Mutating a minibinder against bacterial aspartate dehydrogenase

A tyrosine at the very end of the target chain marks this site on bacterial aspartate dehydrogenase. The site also takes in a loop bearing isoleucine and cysteine, and a second loop leading into a helix. All structures and binding effects described here come from computational prediction, and none from a bench experiment.

Target sequence: MTTTKLFKKKIPEQTYDKASQKPVIKASICNGEQIAGFKDLHTGKIEEVMLIKGPADLERFKKMYGIEDEIGKEY

Starting binder, 92 residues: GPNLTEADKERIRREVREFIEEKLEEYDASEELKEFVRKHKDKWIEREIELSEDMSAEEVIQWPKEFMDDFIKHFKNNPDELRELIRRHERQ

Folding the sequences together gives this model.
Amino acid sequence: MTTTKLFKKKIPEQTYDKASQKPVIKASICNGEQIAGFKDLHTGKIEEVMLIKGPADLERFKKMYGIEDEIGKEY
Amino acid sequence: GPNLTEADKERIRREVREFIEEKLEEYDASEELKEFVRKHKDKWIEREIELSEDMSAEEVIQWPKEFMDDFIKHFKNNPDELRELIRRHERQ
Repeated sequence: MTTTKLFKKKIPEQTYDKASQKPVIKASICNGEQIAGFKDLHTGKIEEVMLIKGPADLERFKKMYGIEDEIGKEY
Repeated sequence: GPNLTEADKERIRREVREFIEEKLEEYDASEELKEFVRKHKDKWIEREIELSEDMSAEEVIQWPKEFMDDFIKHFKNNPDELRELIRRHERQ
């Protein structure tokens, strides 16, 4: 047990593997949902992370993962 | 939180519908793309209104306009992808 970690307030850190994943918005006109997540570049499978209802949600997703660039939509 | 009035909802419907038709013409959308968008737009607009908790009517109008601009532009430029999207939607 390391005592140096018992009283440290943990700030949430969110990361993704930029070598194997890219951020995407999975979007559907048919069900009206935009879902931000990460696409595996080898398999094409999308890990869904959060529903995007408007620009505030998109900004929150970007800040959470340190994403500065525009995120592409996939239909 | 504050809720959209029925007048707000009708304004959102009108303005988003008008925007969609303007963009279908502006991008010279194919008949396939026009048919697909027109088939789904009203149900999609109602869902956007339903998801707009705590947004003003102006915010609820702007977000779907930006979505539809991107959507129509994308599929105008990617007809093979449009045909695949249509096929996926027709499967039961």

At the start, binder helix 2 sets F36, H40, W44 and R47 against target residues I29 to G32, and L51 against target K53. In binder helix 3, W63 covers target I52 to P55, M68 meets target I29, and F67 lies across target A27, Q34, K73 and Y75. Binder D70 pairs with target K73, while binder F71, H74 and F75 gather around target Y75. From helix 4, R88 hydrogen-bonds to that tyrosine's backbone and H89 touches target C30. Mutations always refer to the binder, and the baseline is the best design so far.

Variant 1. F36->Y + W44->F + W63->Y + M68->S is predicted to bind far worse than the starting baseline. The binder cannot be placed reliably, so its new contacts are unknown. The original residues lie against target I29 or the I52 to P55 stretch, which suggests that smaller or more polar replacements give up useful nonpolar surface.

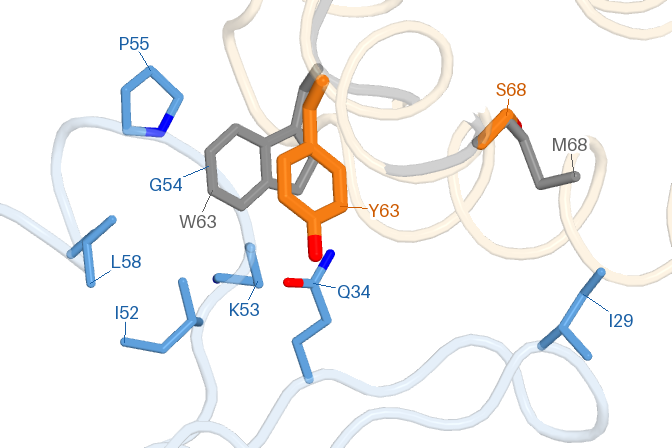
W63->Y and M68->S overlaid on the earlier pose near target I29, Q34 and I52 to P55, with old side chains gray, new ones orange and target residues blue. These views use one predicted model apiece and draw its polar contacts as dashes; the text goes by what most predictions agree on, which may be fewer bonds.

Variant 2. W44->L + R47->Q + L51->N + W63->S comes out far behind in the prediction, again without a dependable binding position. Both tryptophans disappear, along with the helix 2 side chains resting on target G32 and K53. Packing probably suffers at both target loops.

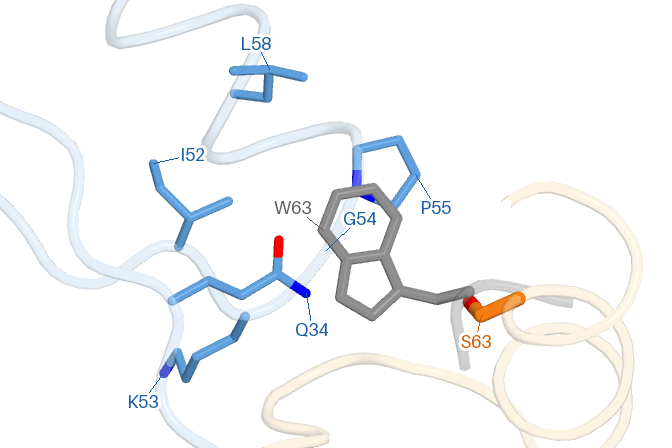
W63->S overlaid on the earlier pose, beside target Q34, I52 to P55 and L58.

Variant 3. With W44->Y + S52->N + S56->T + W63->Y, the modelled interaction gets weaker. Binder Y44 keeps target I29 but loses G32. Binder Y63 hydrogen-bonds to target Q34 while giving up target I52 and K53. In the binder loop, N52 gains a hydrogen bond to the target K53 backbone, and T56 stays clear. The added polar contacts apparently do not repay the lost coverage.

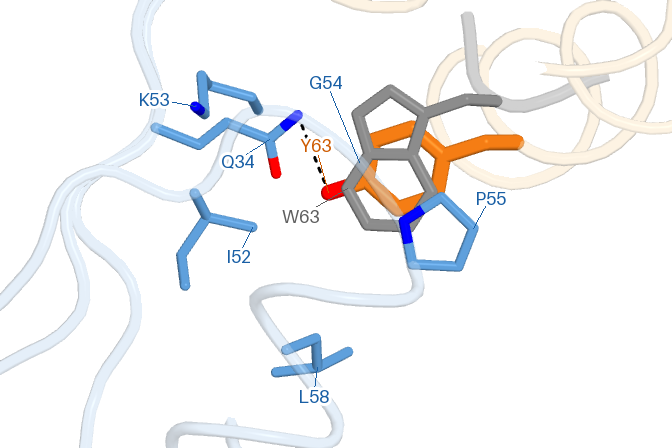
W63->Y with target Q34, I52 to P55 and L58.

Variant 4. H40->K + K65->Q leaves the modelled interaction much weaker. The H40 ring rests on target I29 and C30 in the baseline, whereas K65 in binder helix 3 has no stable partner. No trustworthy complex emerges, so neither mutation can be singled out.

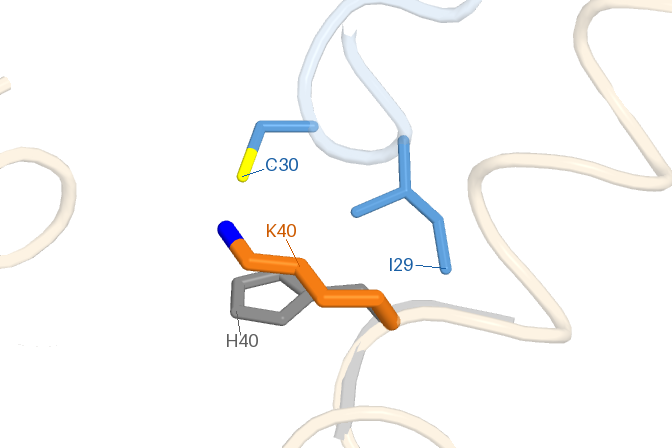
H40->K overlaid on the earlier pose, next to target I29 and C30.

Variant 5. E66->Q + F75->H finishes about level in the prediction and is not kept. Position 66 in binder helix 3 stays off the target. Binder H75 lies against target Y75 as the phenylalanine does, so a more polar ring seems acceptable here.

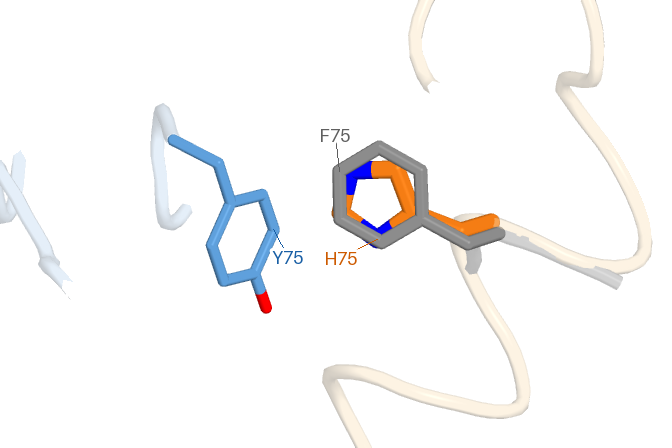
Binder F75->H beside target Y75.

Variant 6. For W44->Q + W63->S + F67->Y + M68->E, predicted binding is far worse. The complex is too uncertain for its contacts to be read. Replacing both tryptophans with polar residues, and putting a charge where methionine meets target I29, plausibly undoes the hydrophobic centre of the interface.

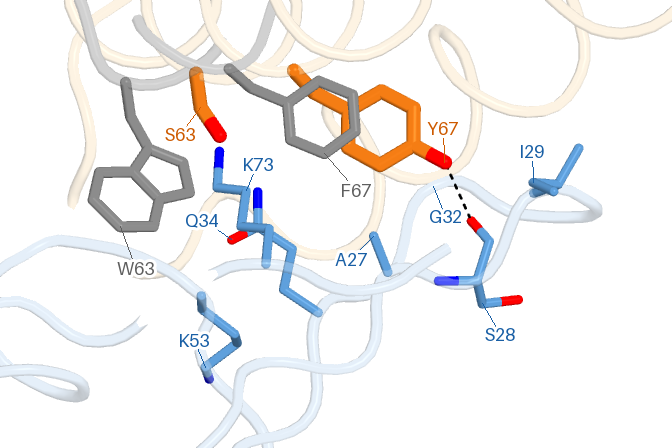
F67->Y and W63->S with target A27, I29, Q34, K53 and K73.

Variant 7. R47->N + H74->W falls far behind in the prediction. Binder N47 touches target N31 in place of G32, and binder W74 still meets target Y75. The binder as a whole shifts, separating its L51 from target K53 and its F67 from target K73. Either the shorter side chain or the bulkier ring could cause the move.

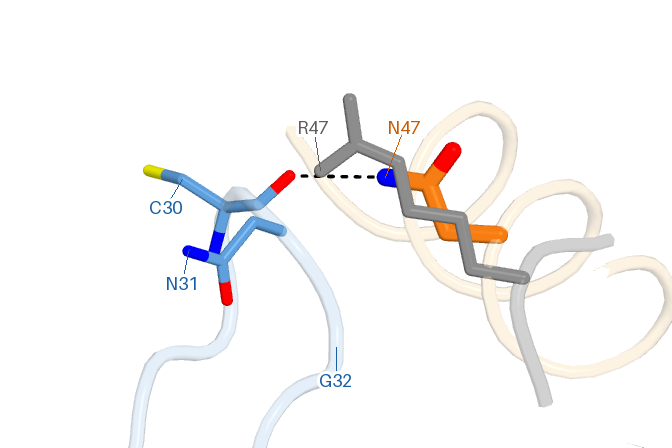
R47->N with target C30, N31 and G32.

Variant 8. K43->R + E48->V + F75->H + H89->D comes out ahead in the prediction, and all four mutations enter the baseline. In helix 2, R43 now grazes target C30, while V48 loses the glutamate's faint contact with target G32. Binder H75 and D89 keep their predecessors' partners, target Y75 and C30. These small differences do not explain the gain.

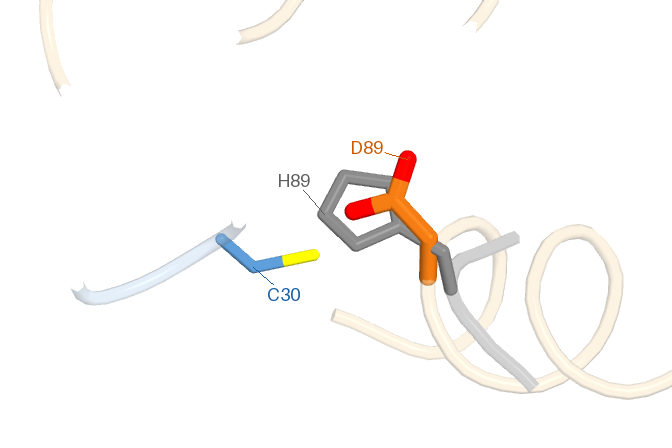
H89->D beside target C30.

Variant 9. With H40->K + L85->V, the modelled interaction gets stronger, and both are kept. Binder K40 holds target C30 but leaves I29, which V85 in binder helix 4 now meets. Binder W44 trades packing against target I29 for a hydrogen bond to its backbone, and joins binder R47 on target N31. The same lysine appears in variant 4, so its effect seems to depend on the accompanying residues.

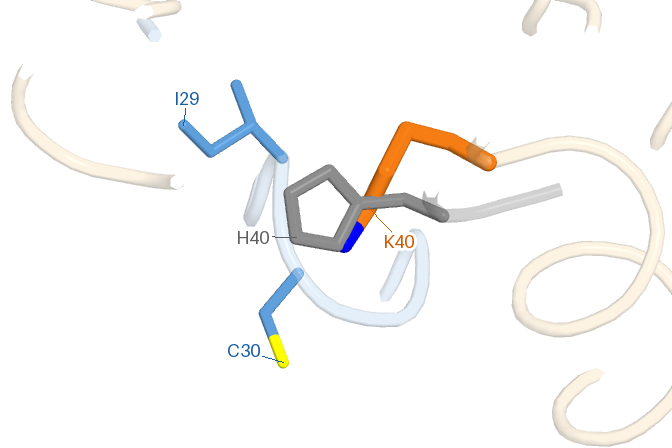
H40->K with target I29 and C30.

Variant 10. R43->P + V85->L is predicted to bind worse. Binder P43 loses the arginine's contact with target N31, and binder L85 loses the valine's with target I29. The hydrogen bond from binder W44 to the target backbone also goes. Proline lacks the amide hydrogen that a helix uses and may distort helix 2, though its effect is not isolated.

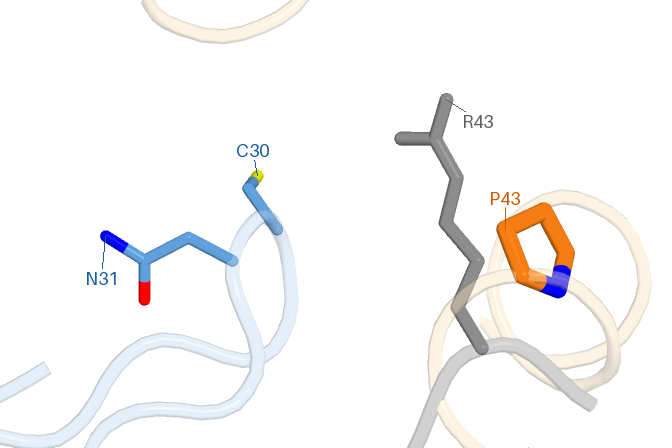
R43->P near target C30 and N31.

Variant 11. R43->N + L51->R makes the modelled interaction much weaker. Packing against target N31 and K53 dwindles to glancing contact, and binder R51 only skims target E33. Asparagine may be too short for its position, and arginine may be a poor neighbour for the positively charged target K53.

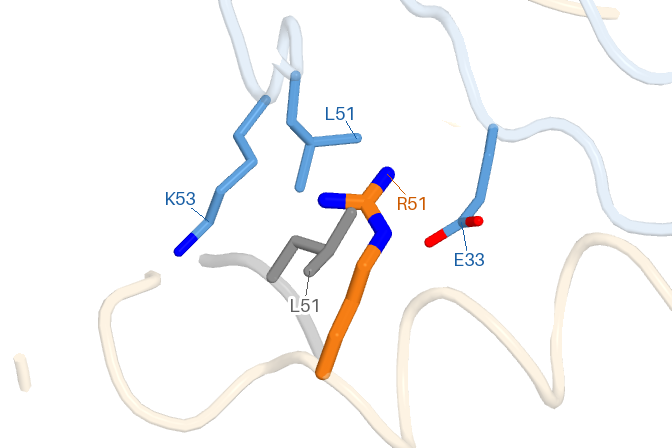
Binder L51->R with target E33, L51 and K53.

Variant 12. The prediction puts F36->S + D89->I far behind. Binder S36 no longer reaches target I29, while binder I89 settles against target C30. Binder W44 loses its hydrogen bond and its contacts with target N31 and G32. Removing the phenylalanine ring may change how helix 2 sits on this loop.

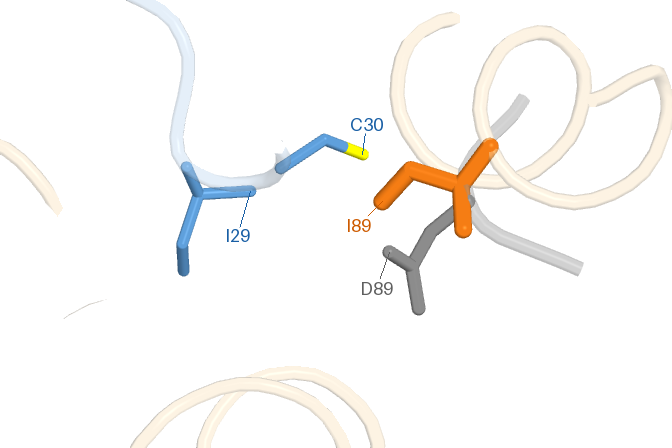
D89->I beside target I29 and C30.

Variant 13. M55->Y + H74->N is predicted to bind far worse. In the binder loop, Y55 keeps the methionine's contact with target G54, reaches K53, and hydrogen-bonds to target D57 and the G54 backbone. However, binder N74 hardly reaches target Y75, and the salt bridge from binder D70 to target K73 breaks. Losses near the target's terminus appear to outweigh the new bonds.

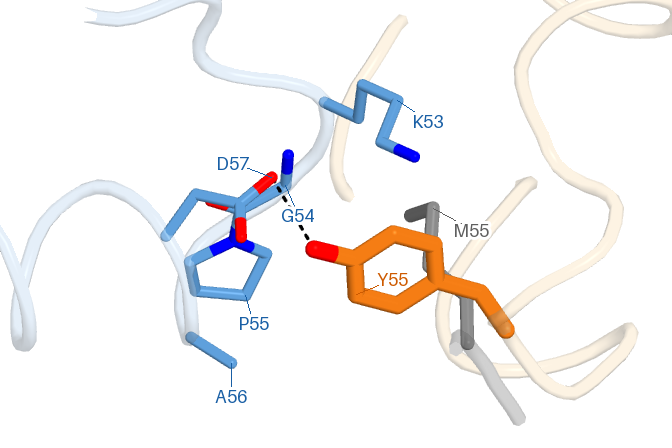
M55->Y with target K53 to D57.

Variant 14. Under W44->I + W63->N + V85->L + D89->W, the modelled interaction weakens sharply. Binder I44 still touches the target I29 loop, but its side chain cannot donate a hydrogen bond. Binder N63 bonds to the target K53 backbone instead of covering I52, G54 and P55. Binder L85 stays on target I29 and binder W89 reaches target C30, evidently without making up the difference.

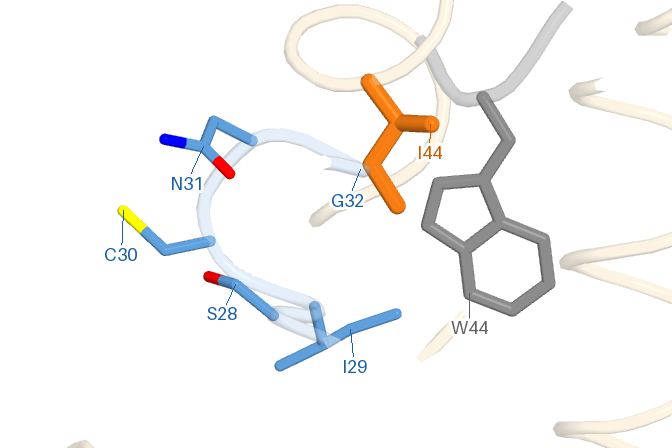
W44->I against target S28 to G32.

Variant 15. W44->L + H74->Y comes out far behind in the prediction. Binder L44 touches target I29 and G32 but lacks the hydrogen bond and the N31 contact, and binder V85 slips off target I29. Binder Y74 still meets target Y75. The visible losses point toward the missing tryptophan, although the tyrosine may contribute.

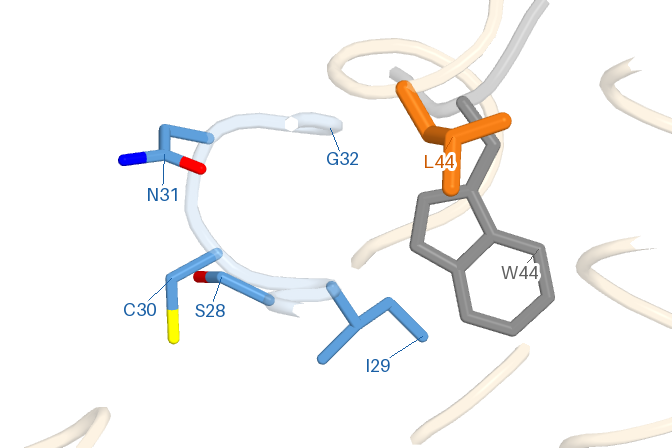
W44->L against target S28 to G32.

Variant 16. D54->E + V60->A is predicted to bind better and becomes the baseline. In the binder loop, D54 only brushes target K53, whereas E54 forms a salt bridge with target R60 despite the like charge of target D57 nearby. Glutamate's extra methylene plausibly supplies the reach. A60 in helix 3, like the valine, stays off the target but could act indirectly. Binder W44, M55 and W63 gain contacts with target I29, P55 and L58, respectively.

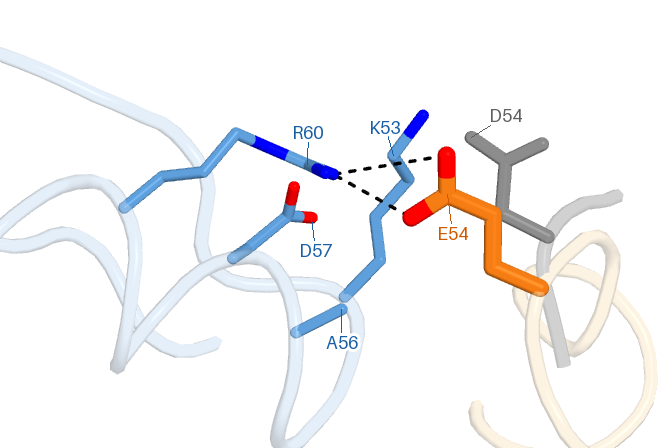
D54->E with target K53, A56, D57 and R60.

Variant 17. With F36->I + R47->A + L51->A + E59->L, the modelled interaction gets much weaker. The alanines remove the salt bridge from binder R47 to target E33 and most of the packing against target N31 and K53. Binder I36 is out of contact, and binder W44 loses its hydrogen bond. L59 in helix 3 rests on target P55, seemingly too little to offset the trimming of helix 2.

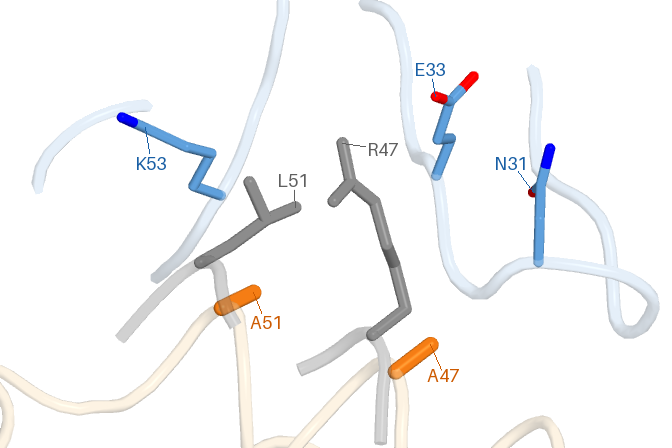
R47->A and L51->A with target N31, E33 and K53.

Variant 18. W44->L + H75->Y + V85->W + D89->L lands far behind in the prediction. No reliable arrangement of the complex is found. Leucine cannot reproduce the tryptophan's hydrogen bond, and a large ring at binder position 85 may crowd target I29 where valine fits.

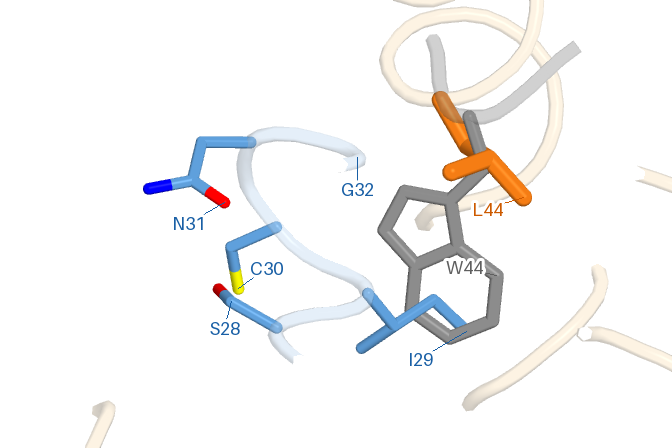
W44->L shown with target S28 to G32.

Variant 19. R43->K + W44->Y + L51->R + W63->Y is predicted to bind far worse. Binder K43 and Y44 lose target N31, and the bond to the target I29 backbone goes. Binder R51 pairs with target E33, but binder R47 gives up that same bridge. Binder Y63 bonds to target Q34 while losing target I52 and L58. Even chemically similar replacements seem unable to match the baseline's fit.

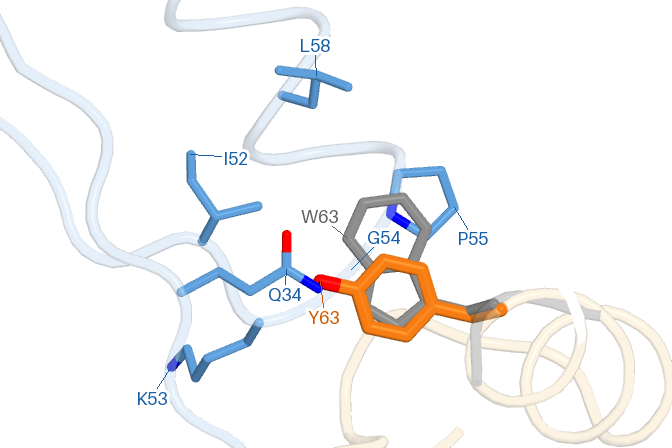
W63->Y among target Q34, I52 to P55 and L58.

The best design overall is variant 16, which is predicted to bind far better than the start. It carries H40->K + K43->R + E48->V + D54->E + V60->A + F75->H + L85->V + H89->D, and its interface is modelled with confidence.

Final binder: GPNLTEADKERIRREVREFIEEKLEEYDASEELKEFVRKKKDRWIERVIELSEEMSAEEAIQWPKEFMDDFIKHHKNNPDELREVIRRDERQ

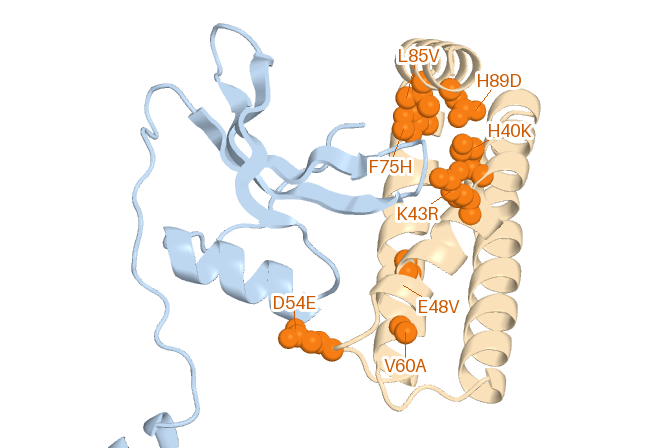
The whole final complex, with the target pale blue, the binder pale orange and side chains that differ from the start as orange spheres.

The predictions favor a binder with a tryptophan at each target loop. Binder W44 covers target I29, N31 and G32 and hydrogen-bonds to the I29 backbone, while binder W63 spans target I52, G54, P55 and L58. Every variant replacing either falls behind, though neither is changed alone. Around the first loop, the favored binder has K40 on target C30, R43 on target N31 and a compact V85 on target I29. Nonpolar binder L51 and M55 line target K53 to P55.

Toward the target's terminus, the predictions favor rings: binder F67 across target A27, G32, Q34 and K73, and binder F71, H74 and H75 around target Y75, whose backbone binder R88 holds. Binder position 75 appears to accept phenylalanine or histidine, whereas every variant replacing H74 trails. Long or oppositely charged side chains complete the interface, with binder R47 pairing with target E33, binder E54 with target R60, and binder D70 with target K73.

The predictions argue against shrinking the tryptophans, cutting back binder F36, R47 or L51, putting proline in helix 2, or placing bulky nonpolar residues at position 89, although each warning rests on combined mutations. They also disfavor trading established packing for new hydrogen bonds.